# Mutating an antibody Fv against ribosomal protein uL23

The surface this antibody covers has three main parts: a short strand with its flanking loops, one face of a helix, and a C-terminal tail that mixes charged and nonpolar residues. It belongs to the large ribosomal subunit protein uL23 from the Parcubacteria group.

Target sequence: MAQIAHNIKRSSQMLIKPHITERASILSEKGAYVFVASERATKRDIAHAVKELYNVTPVKVNVISVPSKRRIGRRGIRGVRPGFKKAIIFLKPGEKIDLG

Starting Fv: VH: QVQLVQSGAEVKKPGASVKVSCKASGYTFTDYFMHWVRQAPGQGLEWMGRIDPGTGNTKYAPRLQDRVTMTRDTSTSTVYMELSSLRSEDTAVYYCASLGLYSDYWGQGTTVTVSS VL: DVVMTQSPLSLPVTLGQPASISCKSSQSDSKPYLALGLNWFQQRPGQSPRRLIYQADDRDPGVPDRFSGSGSGTDFTLKISRVEAEDVGVYYCLQIVKGIFLFGQGTRLEIK

Folding the sequences together gives this model.
């Protein structure tokens, strides 16, 4: 699950975002989904969002916090990558999320 | 090369039922949801529902759930949409669609005409 | 019942000029995660629909970068930085919520 960062897309208001990598695709085949969520998101927030969007209740949510980092900036641009959470969502066997 | 190929046009009378098929090829049929979306002449898109082909589980638009049934046959990689108690306002083009995160695929559309 | 409302419904644009289409949810509260289920579709005359944008601001493969999406909560925007002749068609937003897929009523883009 190590490097999902290259597919992380920064939206100013993303609470949860599916992380699209070859490894994330392999996990989804096994009933696990990887999302990127804001640093402020809790396991409860993430499970609630999944239920509210996709009408499925995760059986388990694992969260890994990724702290914010200062970017080496171009002159005149203040570069801070906000912190985020990598969330692994586990569903019942056979259950899927329709990411639409 | 993903393909969704739908059955041909139908002309029906009010009160009848119609069953439209959608045959999928070029991907693992049971891995992705199949959606049905219709479009009345000159009108916008209306989502009708979707089926998980792996389990047969369905979710229907609340407005249609009394009249729509979706099924699938995994041996032929085909989904079916049946709409009962047809009315003139059900005249539309009916599309099947696979709405994956990486790309979407749509059938060619099936025209259903309901007229007396 | 959630309704997605697009404006304008008809959008005549001069070639090479920008275009902007709004999509608003009738939900009473703004939830950041709703952007994850917000998509934009294009339907050219006589064709099946085609997705342009998913998750409010991510382009599908092969979609030109003159298309961009933005917004959050209940207010979303599709922009075309410079309209081309091939952009004629109807544009729909789609919101996923509670496993239900809700299309906006569409915006017809035409070249004037």
């Amino acid at each position: 699950m190590a490097q999902i960062a290259h597919n992380i897309k920064r939206s100013s208001q993303m609470l949860i975002k599916p992380h699209i990598t070859e490894r994330a695709s392999i996990l989804s085949e096994k009933g696990a989904y990887v999302f990127v969520a804001s640093e402020r998101a809790t396991k409860r927030d993430i499970a609630h969002a999944v239920k509210e969007l996709y009408n499925v209740t995760p059986v388990k949510v694992n969260v890994i916090s990724v702290p914010s980092k200062r970017r080496i900036g171009r002159r005149g641009i203040r570069g801070v990558r906000p912190g985020f959470k990598k969330a692994i969502i586990f569903l019942k066997p056979g259950e899927k999320i329709d990411l639409g | 090369q993903v393909q969704l190929v739908q059955s041909g046009a139908e002309v029906k009378k009010p009160g009848a039922s119609v069953k439209v098929s959608c045959k999928a090829s070029g991907y693992t049929f049971t891995d992705y949801f199949m959606h049905w979306v219709r479009q009345a002449p000159g009108q916008g898109l209306e989502w009708m529902g979707r089926i998980d082909p792996g389990t047969g589980n369905t979710k229907y638009a609340p407005r249609l759930q009394d009249r729509v049934t979706m099924t699938r046959d995994t041996s032929t990689s085909t989904v079916y949409m049946e709409l009962s108690s047809l009315r003139s306002e059900d005249t539309a083009v009916y599309y099947c669609a696979s709405l994956g995160l990486y790309s979407d695929y749509w059938g060619q559309g099936t025209t259903v005409t309901v007229s007396s | 019942d959630v309704v997605m409302t697009q404006s304008p419904l008809s959008l005549p644009v001069t070639l090479g000029q920008p275009a902007s289409i709004s999509c608003k949810s009738s939900q009473s509260d703004s939830k950041p995660y709703l952007a994850l289920g917000l998509n934009w579709f294009q339907q050219r005359p006589g064709q099946s629909p085609r997705r342009l944008i998913y998750q409010a601001d991510d382009r599908d493969p092969g979609v030109p970068d003159r298309f961009s999406g933005s917004g959050s909560g209940t207010d979303f925007t599709l922009k075309i930085s410079r309209v081309e002749a091939e952009d004629v068609g109807v544009y729909y937003c789609l919101q996923i919520v509670k496993g239900i897929f809700l299309f906006g009523q569409g915006t017809r883009l035409e070249i004037k």

Numbering runs sequentially along each chain and follows no antibody scheme. Nothing here is measured in the lab: the structures are predicted, and each variant is judged by a computed score.

At the start, heavy-chain F33 and D52 meet the target's tail around K96, while light-chain I96 and F101 lie against its last residue, G100. Light-chain Y33, K98 and G99 engage the helix around target E52 and L53, and light-chain L36 reaches the strand. Each variant is made from, and compared with, the parent sequence, meaning the best design so far.

1. What happens when the light chain takes D to S at position 58 and I to N at position 96? Result: The variant is inferior by the score. In the parent sequence, D58 forms salt bridges with target K9 and K17, and I96 rests against target G100. The mutations remove a charge and a nonpolar surface, but the variant cannot be placed reliably, so its contacts are unknown.

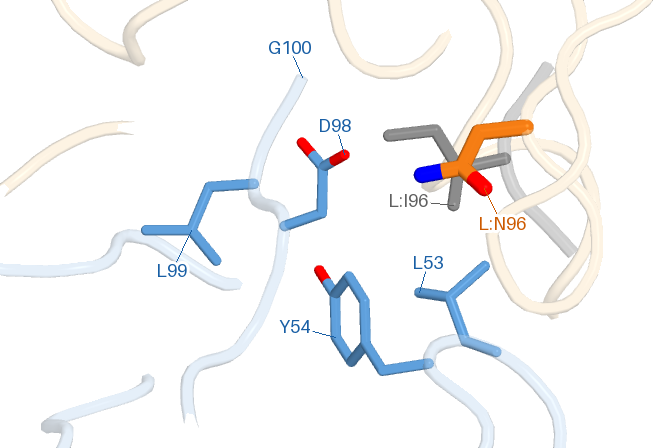
Light-chain I to N at position 96 near target Y54, D98 and G100, with the old side chain gray, the new one orange and target residues blue. Here and below, any dashes link polar atoms that lie close in one sampled model; a bond that most other predictions lack is treated as absent in the text.

2. How does light-chain I to N at position 96 fare alone? Result: It is predicted to destabilize the complex. Asparagine puts a polar amide where isoleucine offers hydrocarbon to target G100. No dependable structure emerges, so a preference for nonpolar packing at this CDR-L3 position is an inference.

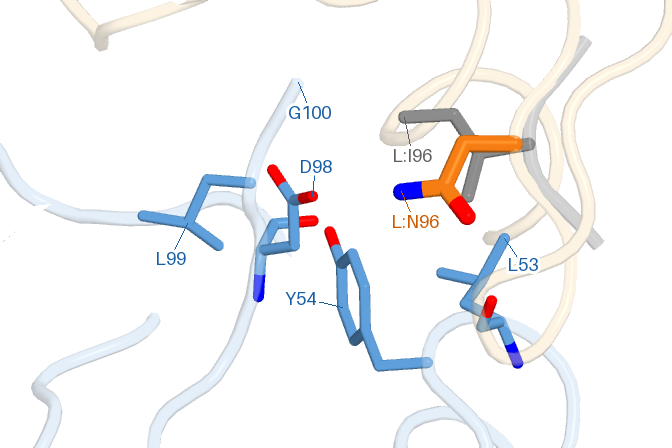
Light-chain I to N at position 96, overlaid on the parent pose near target Y54 and G100.

3. What about heavy-chain D to E at position 52 with light-chain Y to H at position 33? Result: By the score, this pair is far inferior, and its placement is uncertain. Glutamate lengthens the CDR-H2 side chain that pairs with target K96. Histidine shrinks the CDR-L1 ring that covers target L15, A49, E52 and L53. Either mutation, or both, could be responsible.

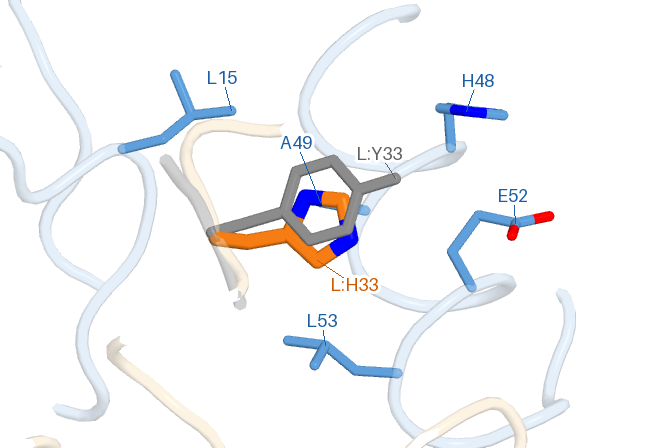
Light-chain Y to H at position 33, overlaid on the parent pose beside target A49, E52 and L53.

4. What follows from light-chain P to L at position 32 and L to M at position 36? Result: The two are predicted to destabilize the complex. P32 only grazes target Q13 and L15, whereas L36 nestles among target M14, I16, K17 and L53. Both replacements are more flexible and might loosen CDR-L1, though the modelled arrangement is too uncertain to show this.

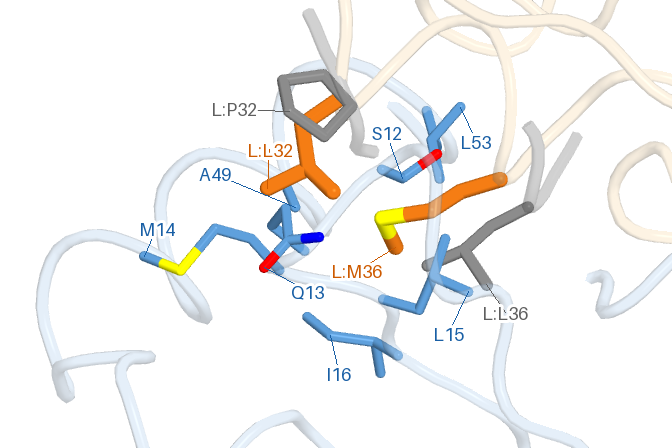
Light-chain P to L at position 32 and L to M at position 36, near target Q13, L15, I16 and L53.

5. What does heavy-chain D to N at position 52 do? Result: The variant is far inferior by the score. Asparagine keeps roughly the shape of aspartate but lacks the charge for a salt bridge with target K96. That loss may matter in this parent sequence, or the amide itself may fit poorly; there is no trustworthy pose to decide between them.

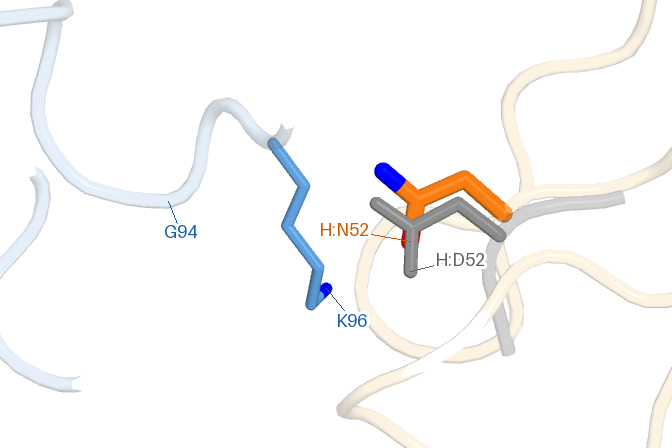
Heavy-chain D to N at position 52, overlaid on the parent pose near target G94 and K96.

6. How does the complex respond to light-chain L to M at position 34 and V to F at position 97? Result: The variant is superior by the score and becomes the parent sequence. The old side chains only skim the helix, but M34 lies against target E52 and L53, and F97 against E52. Light-chain Y33 also gains a hydrogen bond to target E52, and light-chain I96 gains contact with target Y54. Longer reach plausibly improves coverage of the helix, though neither mutation can be credited separately.

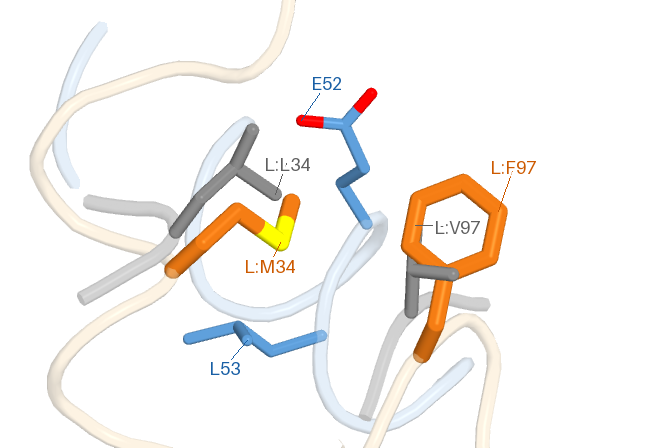
Light-chain L to M at position 34 and V to F at position 97, beside target E52 and L53.

7. In this new setting, what comes of light-chain I to N at position 96? Result: It is again predicted to destabilize the complex. N96 trades packing against target Y54 for a hydrogen bond to the backbone of target D98. Light-chain Y33 and K98 gain some packing, but light-chain M34 leaves the helix and light-chain R51 loses its bond to target G100. The new polar contact apparently does not repay the lost nonpolar ones.

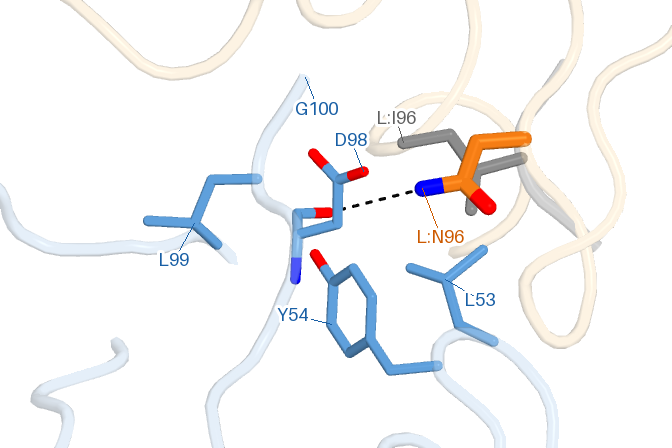
Light-chain I to N at position 96, among target Y54, D98 and G100.

8. What is the effect of heavy-chain Y to L at position 32? Result: The score rates it far inferior. In the parent sequence this CDR-H1 tyrosine touches target S25, outside the main site. Its ring may also support the loop carrying heavy-chain F33, but the variant has no reliable placement, and the known contact hardly explains so large a drop.

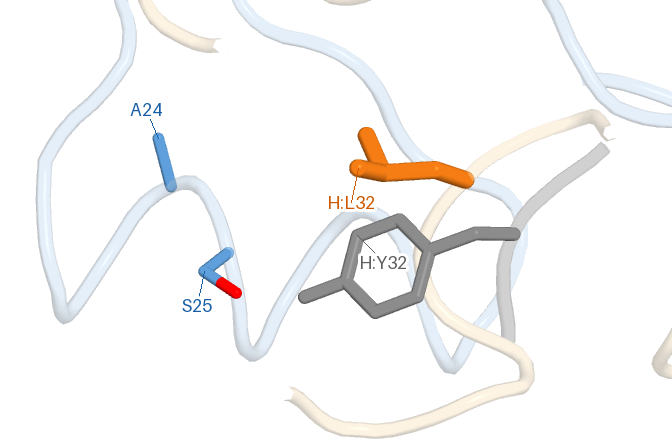
Heavy-chain Y to L at position 32, near target A24 and S25.

9. What if the heavy chain takes F to L at position 33 and Y to H at position 102? Result: Together they are predicted to destabilize the complex greatly, and the binding geometry is unresolved. F33 spreads across target K96, I97 and D98, while Y102 meets target R23 in this parent's model. Losing the broad ring over the tail is a plausible cause, but the two effects are not separated.

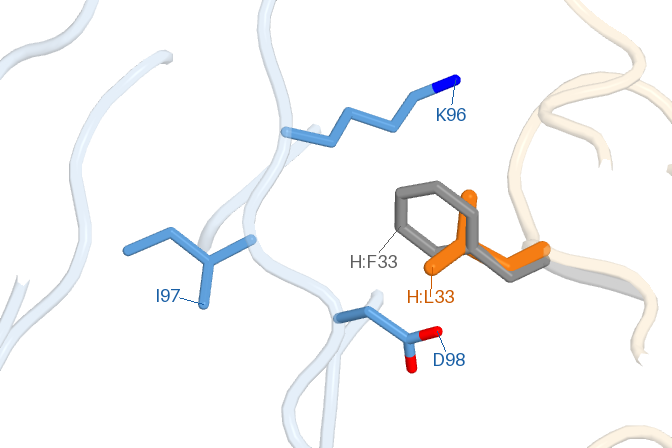
Heavy-chain F to L at position 33, overlaid on the parent pose at target K96, I97 and D98.

10. How do light-chain Y to Q at position 33 and F to R at position 97 perform? Result: They are far inferior by the score. Y33 hydrogen bonds to target H48 and E52 and covers A49 and L53, while F97 leans on target E52. Glutamine and arginine could in principle partner that glutamate, yet no convincing pose appears. The helix may need aromatic cover more than additional polar partners.

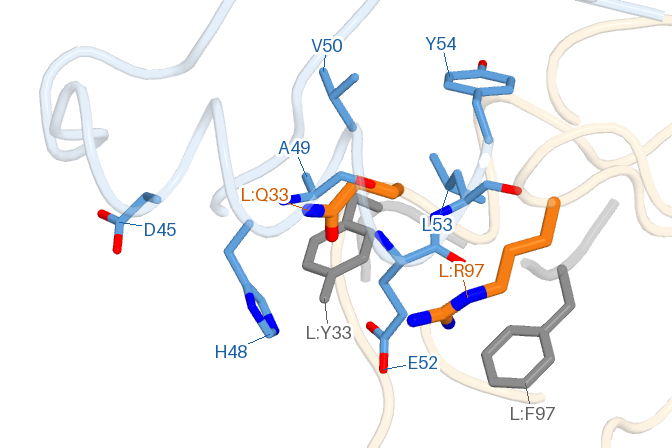
Light-chain Y to Q at position 33 and F to R at position 97, overlaid on the parent pose near target H48, A49, E52 and L53.

11. What does light-chain F to K at position 101 bring? Result: It is predicted to stabilize the complex and is carried into the parent sequence. Phenylalanine simply rests against target D98 and G100. Lysine forms a salt bridge with D98 and a hydrogen bond to the G100 backbone, while light-chain R51 loses its own bond there. A positive charge seems well suited to this acidic end of the target.

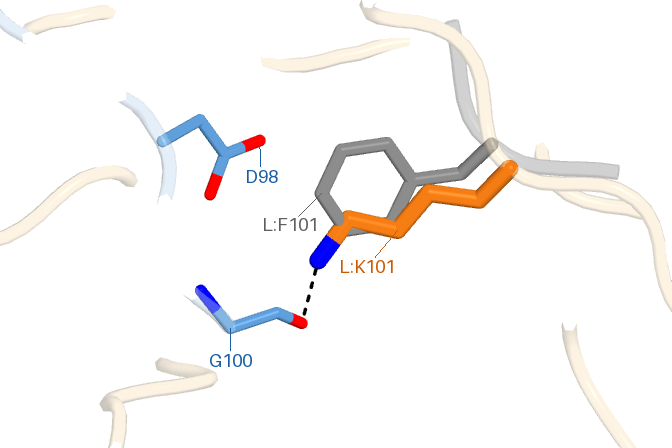
Light-chain F to K at position 101, beside target D98 and G100.

12. What happens with light-chain Y to I at position 33? Result: The variant is far inferior by the score. Isoleucine still touches target A49 and E52, but loses L53 and the hydrogen bond to E52. Light-chain M34 also loses its helix contacts, and a new salt bridge from light-chain K31 to target E52 does not compensate. Hydrophobicity alone appears insufficient here.

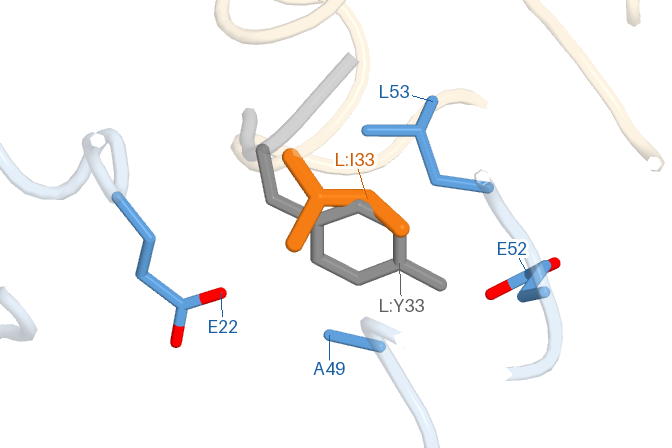
Light-chain Y to I at position 33 near target A49, E52 and L53, with the old binder overlaid on the new pose.

13. How does light-chain L to I at position 36 compare? Result: The score is essentially unchanged, and the parent sequence keeps leucine. Isoleucine retains the contacts with target I16, K17 and L53 and adds M14 and P18. Either branched side chain seems to fit, and touching more residues is not automatically a gain.

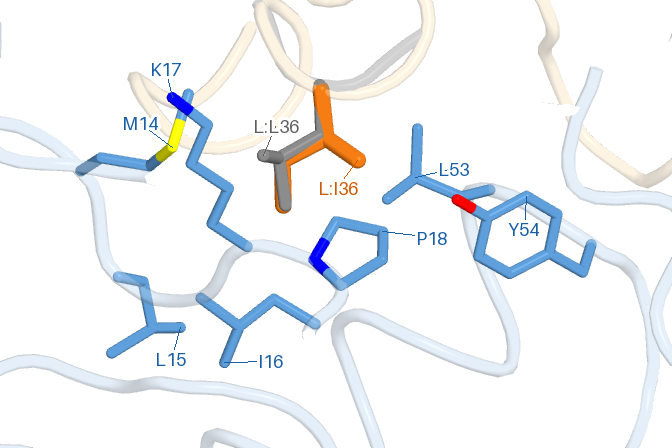
Light-chain L to I at position 36, among target M14, I16, K17, P18 and L53.

14. What about light-chain L to F at position 36 with G to A at position 99? Result: This combination is predicted to destabilize the complex. F36 keeps target I16 and K17 but exchanges L53 for L15. A99 retains the backbone hydrogen bond to target L53 and adds contact with Y54, while heavy-chain L101 loses target L99. Extra bulk at either position may shift the fit.

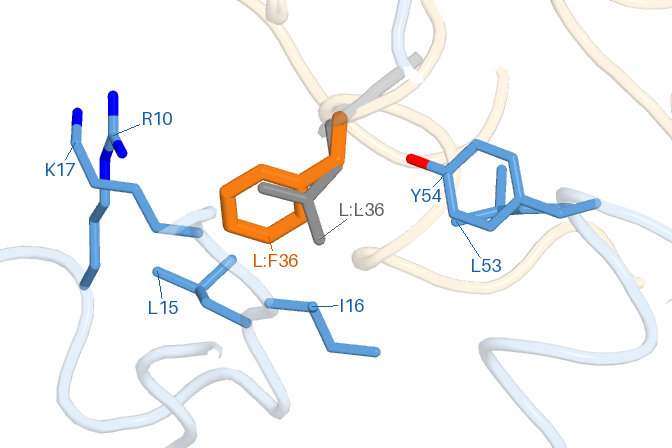
Light-chain L to F at position 36, near target L15, I16, K17 and L53.

15. What comes of heavy-chain Y to M at position 102? Result: The variant is about level by the score and is not carried forward. The CDR-H3 tyrosine lies against target I20, whereas methionine finds no lasting contact. This suggests that the ring's packing contributes little in this parent sequence.

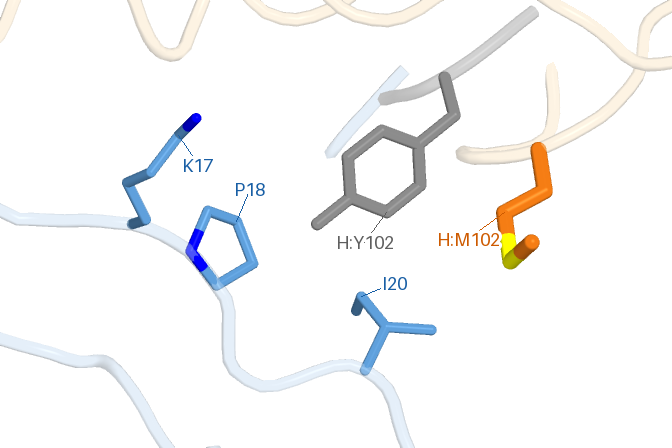
Heavy-chain Y to M at position 102, near target K17, P18 and I20.

16. How do heavy-chain D to S at position 52 and K to R at position 59 fare? Result: Predicted stability stays about the same, and the parent sequence stands. Serine gives up the salt bridge to target K96, and arginine, like lysine, only brushes target N55. The bridge is thus dispensable here, despite variant 5. Serine's small size, the accompanying arginine or the retained light-chain mutations might account for the difference; the contacts do not settle it.

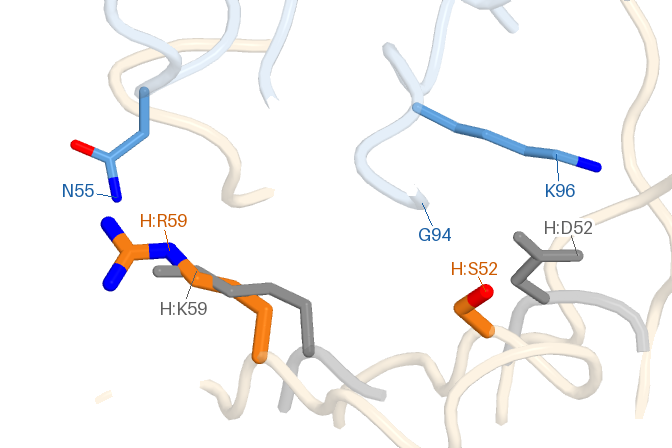
Heavy-chain D to S at position 52 and K to R at position 59, near target N55, G94 and K96.

17. What does light-chain Y to R at position 33 do? Result: It is predicted to destabilize the complex greatly. Arginine forms a salt bridge with target E52 and still touches A49, but no longer covers L53. Light-chain M34 loses its helix contacts, and light-chain I96 loses target Y54. Charge pairing apparently cannot replace the packing that tyrosine makes and supports nearby.

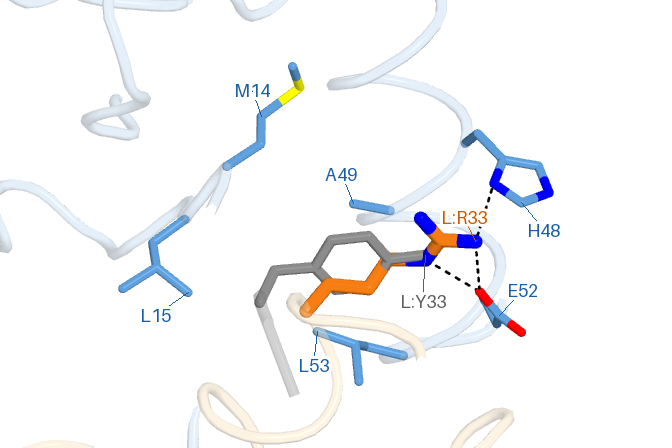
Light-chain Y to R at position 33, beside target A49, E52 and L53.

The best design overall is variant 11, which carries three light-chain mutations: L to M at position 34, V to F at position 97 and F to K at position 101. It is far superior to the start by the score, and its interface is predicted with moderate confidence.

Final Fv: VH: QVQLVQSGAEVKKPGASVKVSCKASGYTFTDYFMHWVRQAPGQGLEWMGRIDPGTGNTKYAPRLQDRVTMTRDTSTSTVYMELSSLRSEDTAVYYCASLGLYSDYWGQGTTVTVSS VL: DVVMTQSPLSLPVTLGQPASISCKSSQSDSKPYMALGLNWFQQRPGQSPRRLIYQADDRDPGVPDRFSGSGSGTDFTLKISRVEAEDVGVYYCLQIFKGIKLFGQGTRLEIK

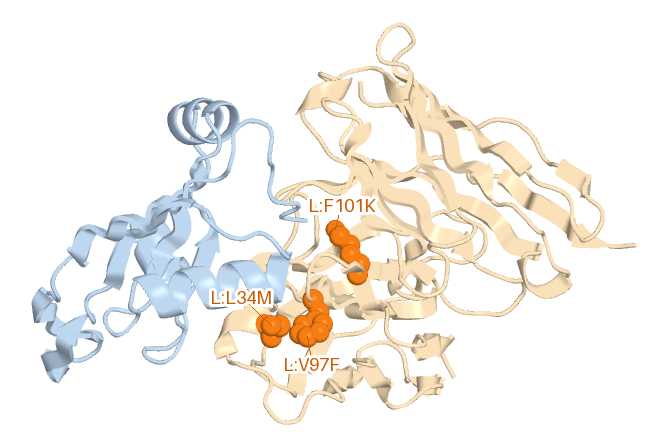
The whole final complex, with the target pale blue, the binder pale orange and side chains that differ from the start as orange spheres.

On the target helix around E52 and L53, the predictions favor broad packing. Light-chain position 33 does best as tyrosine, which supplies both a ring and a hydrogen bond, and light-chain M34 and F97 help as a pair. Light-chain K98 and G99 hold the end of the helix through their backbones. Nearby, the models prefer nonpolar isoleucine at light-chain position 96 and accept leucine or isoleucine at light-chain position 36.

At the target's tail, the predictions favor lysine at light-chain position 101, facing target D98 and G100. They also support keeping heavy-chain Y32 and, less certainly, F33, whereas heavy-chain position 102 tolerates methionine. The substitutions to avoid, by these predictions, are asparagine at light-chain position 96 or heavy-chain position 52, and trading the ring of light-chain Y33 for an aliphatic or charged side chain.